The target is the divalent-cation tolerance protein CutA from Opitutae.

Target sequence: MSKLMVGWTTVANEDDADKLARNLLNHKLAACVQVDPPIRSYYNWEGTMHCDTEYRLKIKFVTKDEAHLMEWLKKHHPYTIPQWYAMEASTLPAYLKWAIETTER

Starting minibinder sequence: GEEERRELREAFERHADAMLEKLRRAGLTEPYDELRRFKEEGLRIEDPAAFTRRAMSLDVLIRPYNKAIAAQ

The two are predicted to dock like this:
């Protein structure tokens, strides 16, 4: 039985966030995608501290789709090496049923 | 593996080309030339670890380029 998964990624602009969210839903790779308000990402890269504006996506999907989603993101994410985190989440049974059904192809 | 390295190189080239097109349409000539040279130099890197760092540098560069385009 598939379980609910939550994943996170970031993109550099609002248009890319919108396009990614719409495409994930249209390809039935996600049950729901939330786009956060702009965030500041702080990191050191090649000796320089960066502070960039990014847009974070929270992606709800199901375990049956994880391999396909990861392959799709590799091909379609606007970053070449994107940040990606995913973890299993407990949820209400009705929500899980909906998530499975809405991602059936 | 070899397939993973091939896929990373393809993604690097694809994303660099997409940003080059955006810069061209925005008329941002100096950033366009900078990215074009960055891409060409990057594609000549043979060491896999060095190429991965180059690909990550592209993702870093894309952010200020997107900001400059939005300012147009």
């Amino acid at each position: 039985m598939s379980k609910l998964m939550v994943g996170w990624t970031t993109v550099a602009n609002e248009d890319d966030a919108d396009k990614l969210a719409r495409n994930l839903l249209n390809h039935k790779l996600a049950a729901c995608v939330q786009v956060d308000p702009p965030i500041r990402s702080y990191y050191n890269w090649e000796g320089t501290m960066h502070c960039d504006t990014e847009y974070r996506l929270k992606i709800k999907f199901v375990t049956k789709d994880e391999a396909h989603l990861m392959e799709w993101l590799k091909k379609h994410h606007p970053y070449t090496i994107p940040q990606w985190y995913a973890m299993e989440a407990s949820t209400l049974p009705a929500y899980l049923k909906w998530a499975i059904e809405t991602t059936e192809r | 593996g070899e397939e993973e390295r091939r896929e990373l190189r393809e993604a690097f080239e694809r994303h660099a080309d997409a940003m080059l097109e955006k810069l061209r349409r925005a008329g941002l000539t100096e950033p366009y030339d900078e990215l074009r040279r960055f891409k060409e130099e990057g594609l000549r890197i043979e060491d896999p670890a060095a190429f991965t760092r180059r690909a990550m540098s592209l993702d870093v560069l894309i952010r200020p380029y997107n900001k400059a385009i939005a300012a147009q």

All structures and effects on binding described here come from a predictive model, and none has been measured in a laboratory.

## Step 1: Asp59 to Glu

Q: What happens when Asp59, in the binder's third helix, becomes Glu?

A: The substitution is predicted to diminish binding, so the starting design remains the parent, the best design so far. Glu keeps the charge and adds a methylene, but neither design has a reliable placement on the target, so contacts cannot explain the loss.

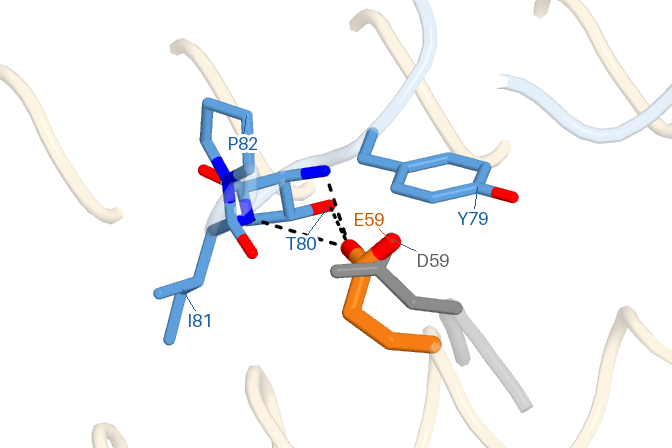
Binder Asp59 to Glu, with the old side chain in gray, the new one in orange, and target Tyr79, Thr80, Ile81 and Pro82 in blue. Here and below, any dashes link polar atoms that lie close in one sampled model; a bond that most other predictions lack is treated as absent in the text.

## Step 2: Asp59 to Tyr

Q: How does an aromatic ring fare at the same binder position, with Asp59 to Tyr?

A: Predicted binding diminishes here too, and Asp59 stays. A small acid gives way to a large neutral side chain, but the complex is uncertain with either.

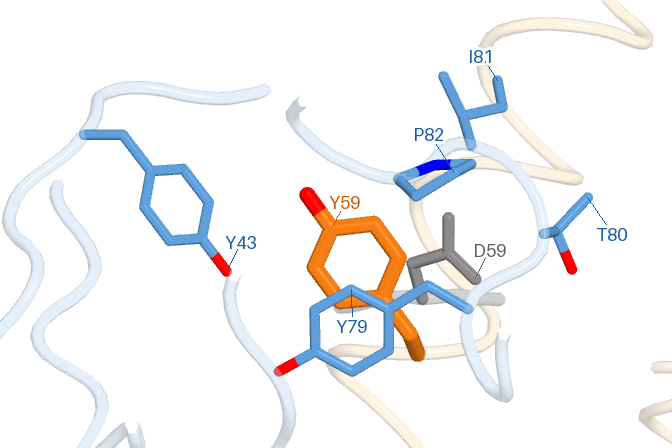
Binder Asp59 to Tyr, beside target Tyr43, Tyr79, Thr80 and Ile81.

## Step 3: Arg53 to Lys

Q: Does Arg53 to Lys, in the binder's third helix, make a difference?

A: Predicted binding is about the same, and the parent is retained. Both side chains are long and positive, and neither gives the binder a well-defined position on the target.

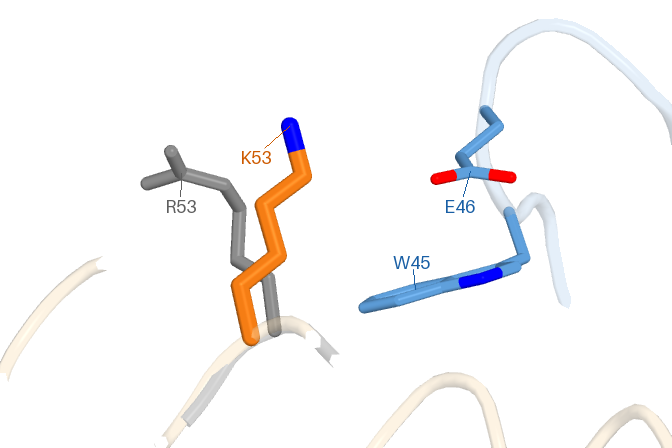
Binder Arg53 to Lys, near target Trp45 and Glu46.

## Step 4: Arg63 to Lys

Q: What about the same exchange farther along that binder helix, Arg63 to Lys?

A: This also leaves modelled binding essentially unchanged, so Arg63 stays. With the docking unsettled in both designs, the tie says little about what this position would need in a formed interface.

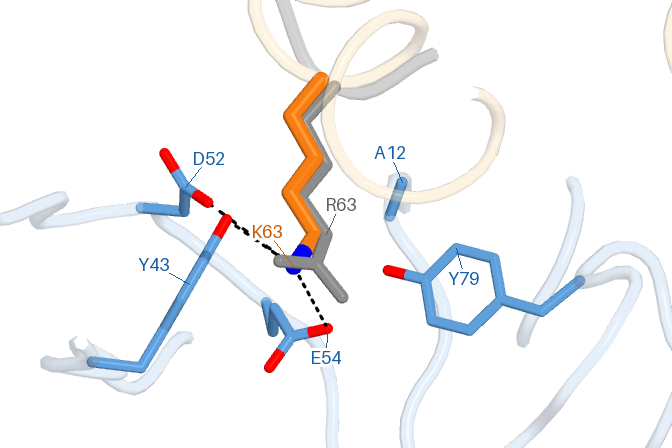
Binder Arg63 to Lys, among target Ala12, Tyr43, Asp52, Glu54 and Tyr79.

## Step 5: Positions 11, 15 and 66

Q: What follows from Ala11 to Leu and His15 to Asp in the binder's first helix, together with Asn66 to Leu in its third?

A: The combination is predicted to diminish binding and is dropped. It adds hydrophobic bulk and a negative charge, but there are no dependable contacts to compare, and no single substitution can be blamed.

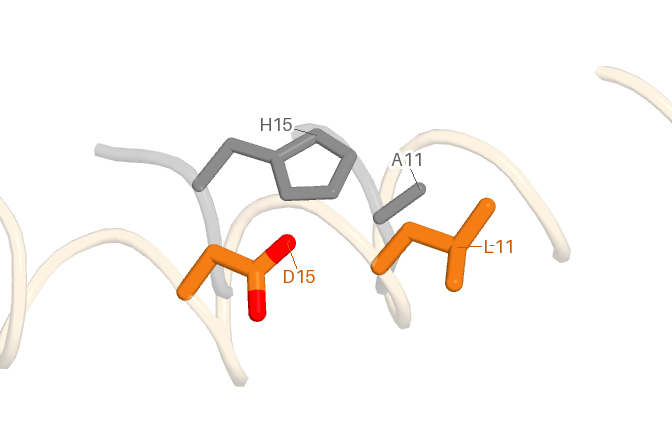
Binder His15 to Asp and Ala11 to Leu, with the old binder overlaid on the new pose and no target residue near enough to draw.

## Step 6: Phe12 to Lys

Q: How does the binder respond to Phe12 to Lys in its first helix?

A: Computed binding diminishes, and Phe12 is kept. Trading a hydrophobic ring for a charge might disturb the binder's own packing, though that is conjecture, since neither version docks convincingly.

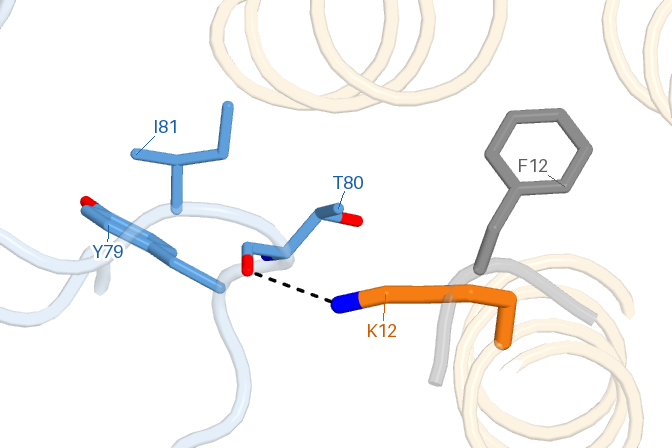
Binder Phe12 to Lys, with target Tyr79, Thr80 and Ile81.

## Step 7: Positions 7, 57 and 66

Q: What comes of Glu7 to Met in the binder's first helix, plus Ser57 to Gly and Asn66 to Ser in its third?

A: Together they are predicted to boost binding, and this design becomes the parent. The binder now has a credible placement. Its Ser66 rests against target Ala12 and Asn13 and hydrogen-bonds to Asn13, a fitting role for a small hydroxyl beside a loop. Binder Met7 only grazes target Glu71 and Lys75, and binder Gly57 makes marginal contact with target Trp45. Although Ser66 has the clearest contacts, the credit belongs to the set.

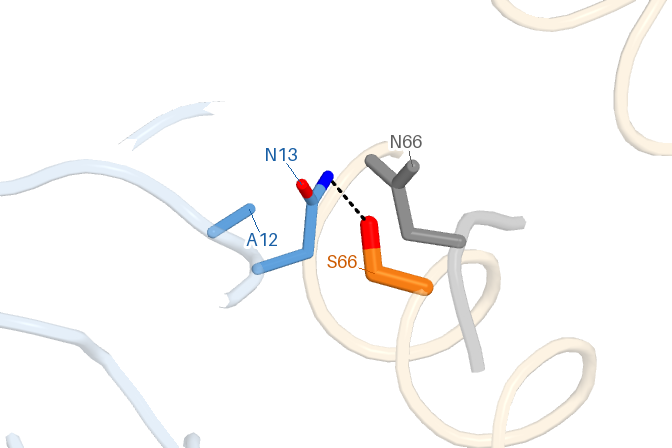
Binder Asn66 to Ser, beside target Ala12 and Asn13.

## Step 8: Lys22 to Tyr

Q: In this new parent, what does Lys22 to Tyr do in the first helix?

A: It is predicted to diminish binding sharply, so Lys22 stays. The binder's lysine forms a salt bridge with target Asp16, which neutral Tyr cannot reproduce, and the variant has no reliable placement. The charge pair probably helps hold the helix in position.

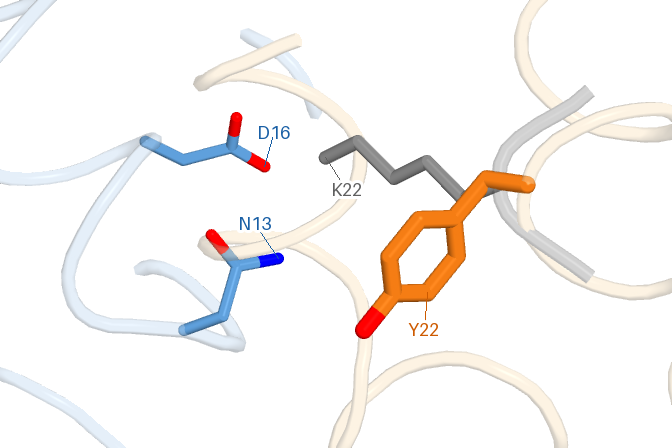
Binder Lys22 to Tyr, overlaid on the parent's pose, near target Asn13 and Asp16.

## Step 9: Positions 15, 56 and 62

Q: Suppose the binder takes His15 to Tyr in its first helix, with Met56 to Tyr and Ile62 to Met in its third?

A: Predicted binding diminishes, and none is kept. In the parent, His15 lies against target Pro78, Tyr79 and Thr80, hydrogen-bonding to Thr80 and the His77 backbone. Binder Met56 meets target Trp45 and Ile81, while binder Ile62 meets target Tyr79. The variant's docking is uncertain. Its altered shapes may fit this surface poorly, but their effects cannot be separated.

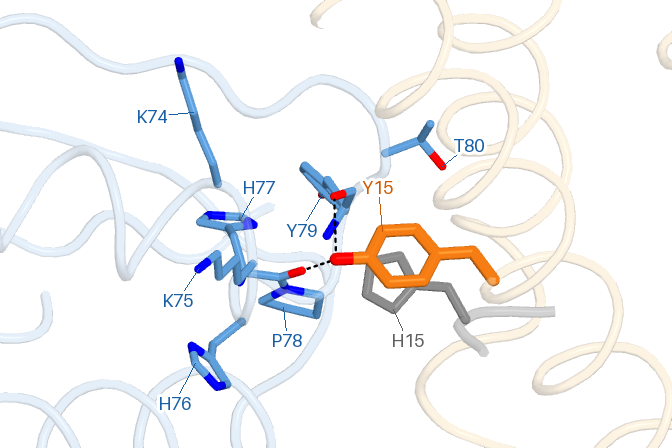
Binder His15 to Tyr, beside the target stretch from Lys74 to Thr80.

## Step 10: His15 to Asn

Q: And if the binder's only substitution is His15 to Asn?

A: This is predicted to boost binding greatly, and Asn15 enters the parent. Like His, it hydrogen-bonds to target Thr80 and the His77 backbone and sits against Pro78. It gives up packing against target Tyr79 and Thr80 but adds hydrogen bonds to the backbone of Pro78 and Tyr79. A compact amide can both donate and accept hydrogen bonds, and its geometry seems to match this loop better than the ring's.

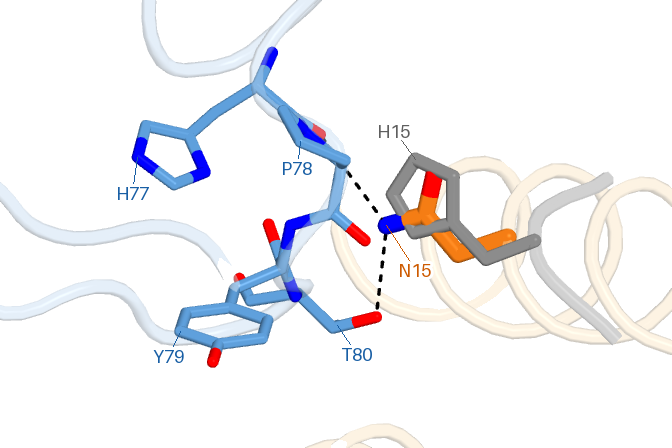
Binder His15 to Asn, with target His77, Pro78, Tyr79 and Thr80.

## Step 11: Ile62 to Val

Q: What is the effect of Ile62 to Val in the binder's third helix?

A: Modelled binding diminishes steeply, and Ile62 is retained. Ile presses against target Tyr79, whereas Val, one carbon smaller, keeps no consistent contact with the target. Hydrophobic character alone is apparently not enough without the reach to meet the tyrosine.

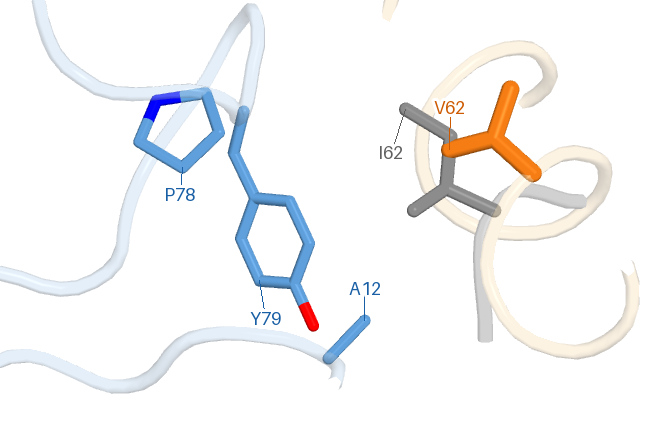
Binder Ile62 to Val, near target Ala12, Pro78 and Tyr79.

## Step 12: Leu58 to Lys

Q: One turn earlier on that binder helix, how does Leu58 to Lys fare?

A: It is expected to diminish binding severely and is discarded. Leu58 only brushes target Thr80, yet with Lys the binder loses its defined placement. So slight a contact hardly explains the result; the leucine may instead support the binder's fold.

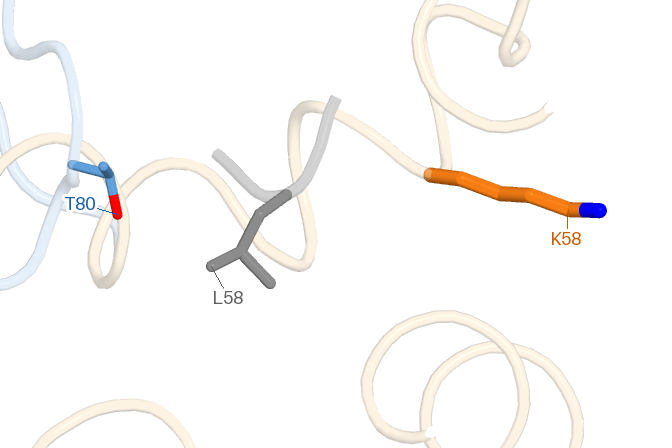
Binder Leu58 to Lys, overlaid on the parent's pose, with target Thr80.

## Step 13: Pro64 to Lys

Q: What does Pro64 to Lys do in the binder's third helix?

A: It is predicted to boost binding and is carried forward. Pro64 lightly touches target Asp52, and Lys64 has no lasting target contact. Next door, however, binder Arg63 gains a salt bridge with target Asp52 and packing against Ala12, while losing a hydrogen bond to Tyr79. Binder Leu8 also loses contact with target Ile81. Proline strains helices, so its removal plausibly lets Arg63 settle more favorably.

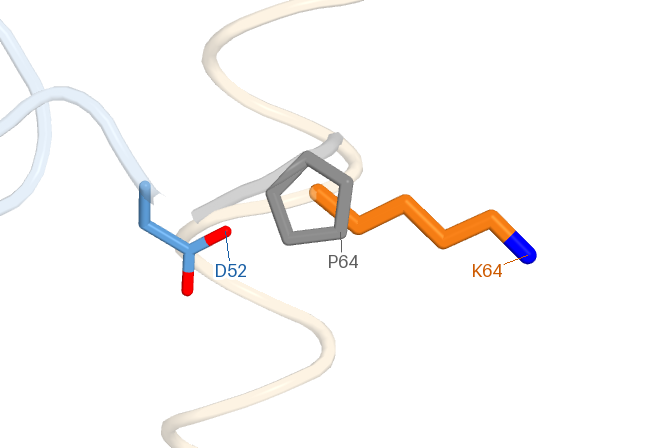
Binder Pro64 to Lys, beside target Asp52.

## Step 14: Phe12 to Met

Q: Back in the binder's first helix, what does Phe12 to Met bring?

A: Predicted binding holds about level, and Phe12 stays. Either residue just skims target Thr80, which suggests that the interface gets little from the aromatic ring itself.

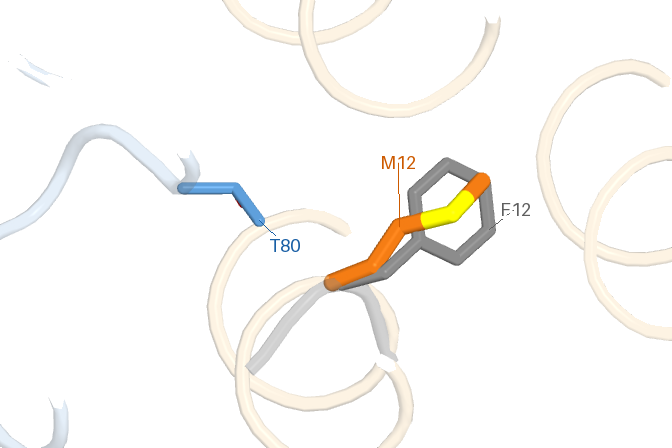
Binder Phe12 to Met, near target Thr80.

## Step 15: Leu8 to Phe

Q: How does Leu8 to Phe, also in the binder's first helix, compare with the parent?

A: There is no appreciable change in computed binding, so Leu8 remains. Leu lies against target Thr80, and Phe reaches Ile81 as well. Binder Lys22 also gains a salt bridge with target Asp15. Added contacts, then, need not make a better design.

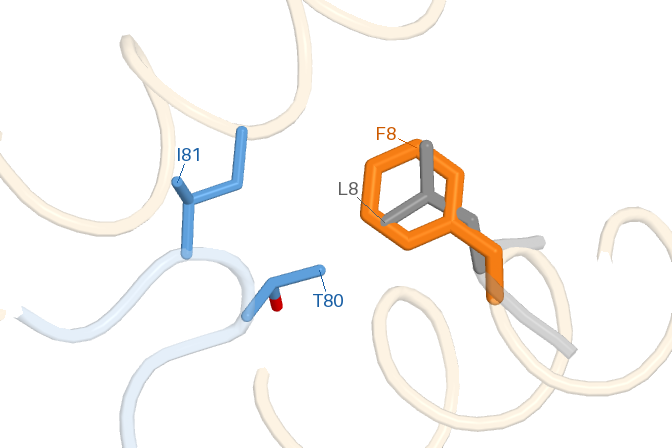
Binder Leu8 to Phe, with target Thr80 and Ile81.

## Step 16: Positions 8, 14 and 55

Q: What if Leu8 to Phe comes with Arg14 to Phe in the binder's first helix and Ala55 to Gly in its third?

A: The trio is predicted to diminish binding, and the parent stands. Binder Phe8 again meets target Thr80 and Ile81. Binder Arg14 lies along target Lys75 and hydrogen-bonds to its backbone, whereas Phe14 finds no stable partner. Binder Ala55 nestles against target Thr80 and Ile81, which Gly55 scarcely reaches. Since Phe8 alone is neutral, the loss probably comes from position 14, position 55 or both.

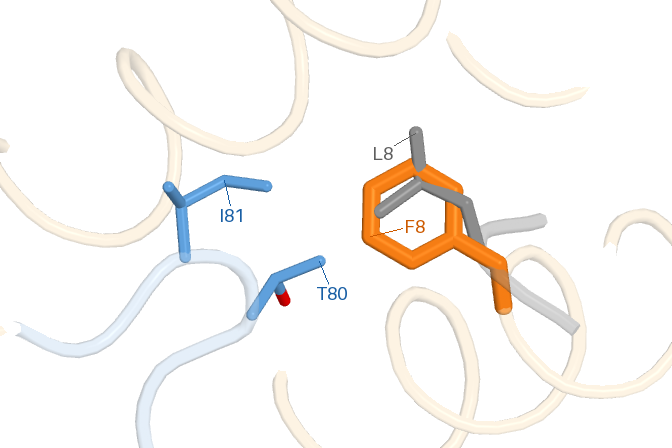
Binder Leu8 to Phe within the combined variant, beside target Thr80 and Ile81.

## Step 17: Positions 11, 59 and 63

Q: What results from Ala11 to Gln in the binder's first helix, with Asp59 to Trp and Arg63 to Tyr in its third?

A: Predicted binding is greatly diminished, and all three are dropped. In the parent, Ala11 only grazes target Lys74 and Thr80. Binder Asp59 sits against target Tyr79 and Thr80 and hydrogen-bonds to the backbone of Thr80 and Ile81. Binder Arg63 forms salt bridges with target Asp52 and Glu54, hydrogen-bonds to Tyr43, and contacts Ala12 and Tyr79. The variant cannot be placed reliably. Losing those polar interactions is a likely cause, though no substitution is isolated.

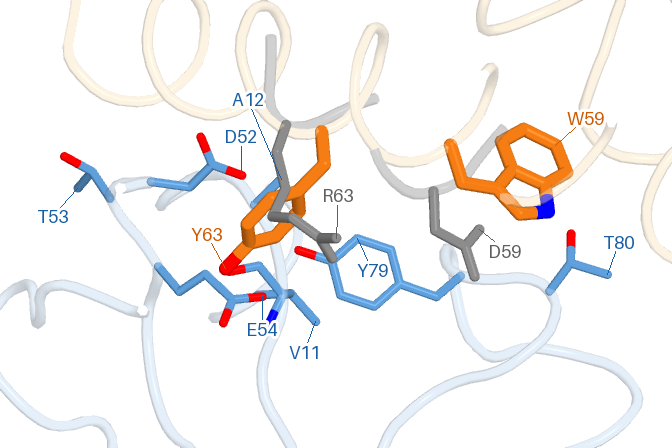
Binder Arg63 to Tyr and Asp59 to Trp, overlaid on the parent's pose, near target Ala12, Asp52, Glu54, Tyr79 and Thr80.

## Step 18: Met56 to Phe

Q: What happens with Met56 to Phe in the binder's third helix?

A: Binding is predicted to stay much the same, and Met56 is kept. Met contacts target Trp45 and Ile81, while Phe contacts only Trp45. The ring may compensate for the lost contact, but it offers no net gain.

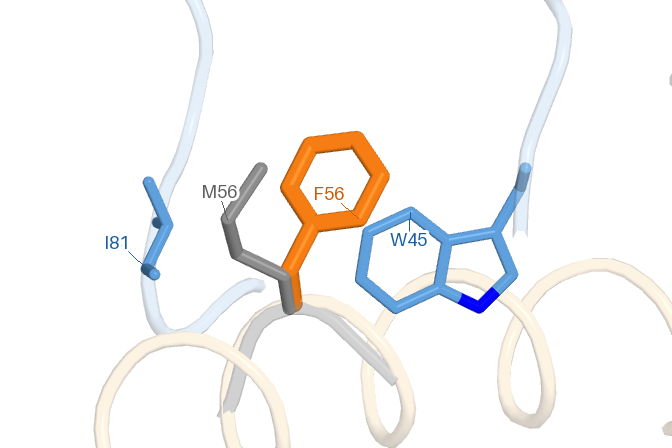
Binder Met56 to Phe, with target Trp45 and Ile81.

## The resulting design

The best design comes from step 13 and carries Glu7 to Met, His15 to Asn, Ser57 to Gly, Pro64 to Lys and Asn66 to Ser. Together these are predicted to boost binding far above the start, with a confidently modelled interface.

Final sequence: GEEERRMLREAFERNADAMLEKLRRAGLTEPYDELRRFKEEGLRIEDPAAFTRRAMGLDVLIRKYSKAIAAQ

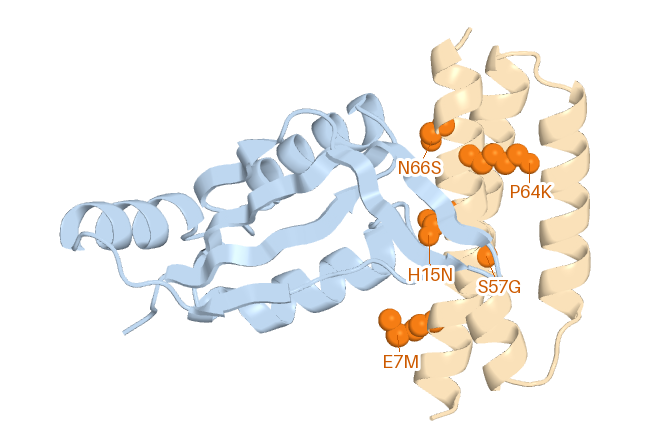
The whole final complex, with the target in pale blue, the binder in pale orange, and side chains that differ from the start as orange spheres.

For this target, the predictions favor a binder that meets the backbone of the target's His77 to Ile81 loop with compact polar side chains, Asn15 and Asp59. Hydrophobic binder residues surround them: Ile62 against target Tyr79, Leu8 and Ala55 against target Thr80, and Met56 and Val60 against target Trp45. Positive side chains pair with the target's acids, binder Lys22 with Asp16 and binder Arg63 with Asp52 and Glu54. Binder Arg14 and Ser66 add hydrogen bonds to the target's Lys75 backbone and Asn13, respectively.

Binder positions 8, 12 and 56 tolerate the single hydrophobic exchanges tried. The predictions disfavor Pro at 64, Val at 62, Tyr at 22, and Lys at 12 or 58. Less certainly, because the evidence comes from combined substitutions or unsettled complexes, they also disfavor large aromatic residues at the binder's polar positions 14, 15, 59 and 63.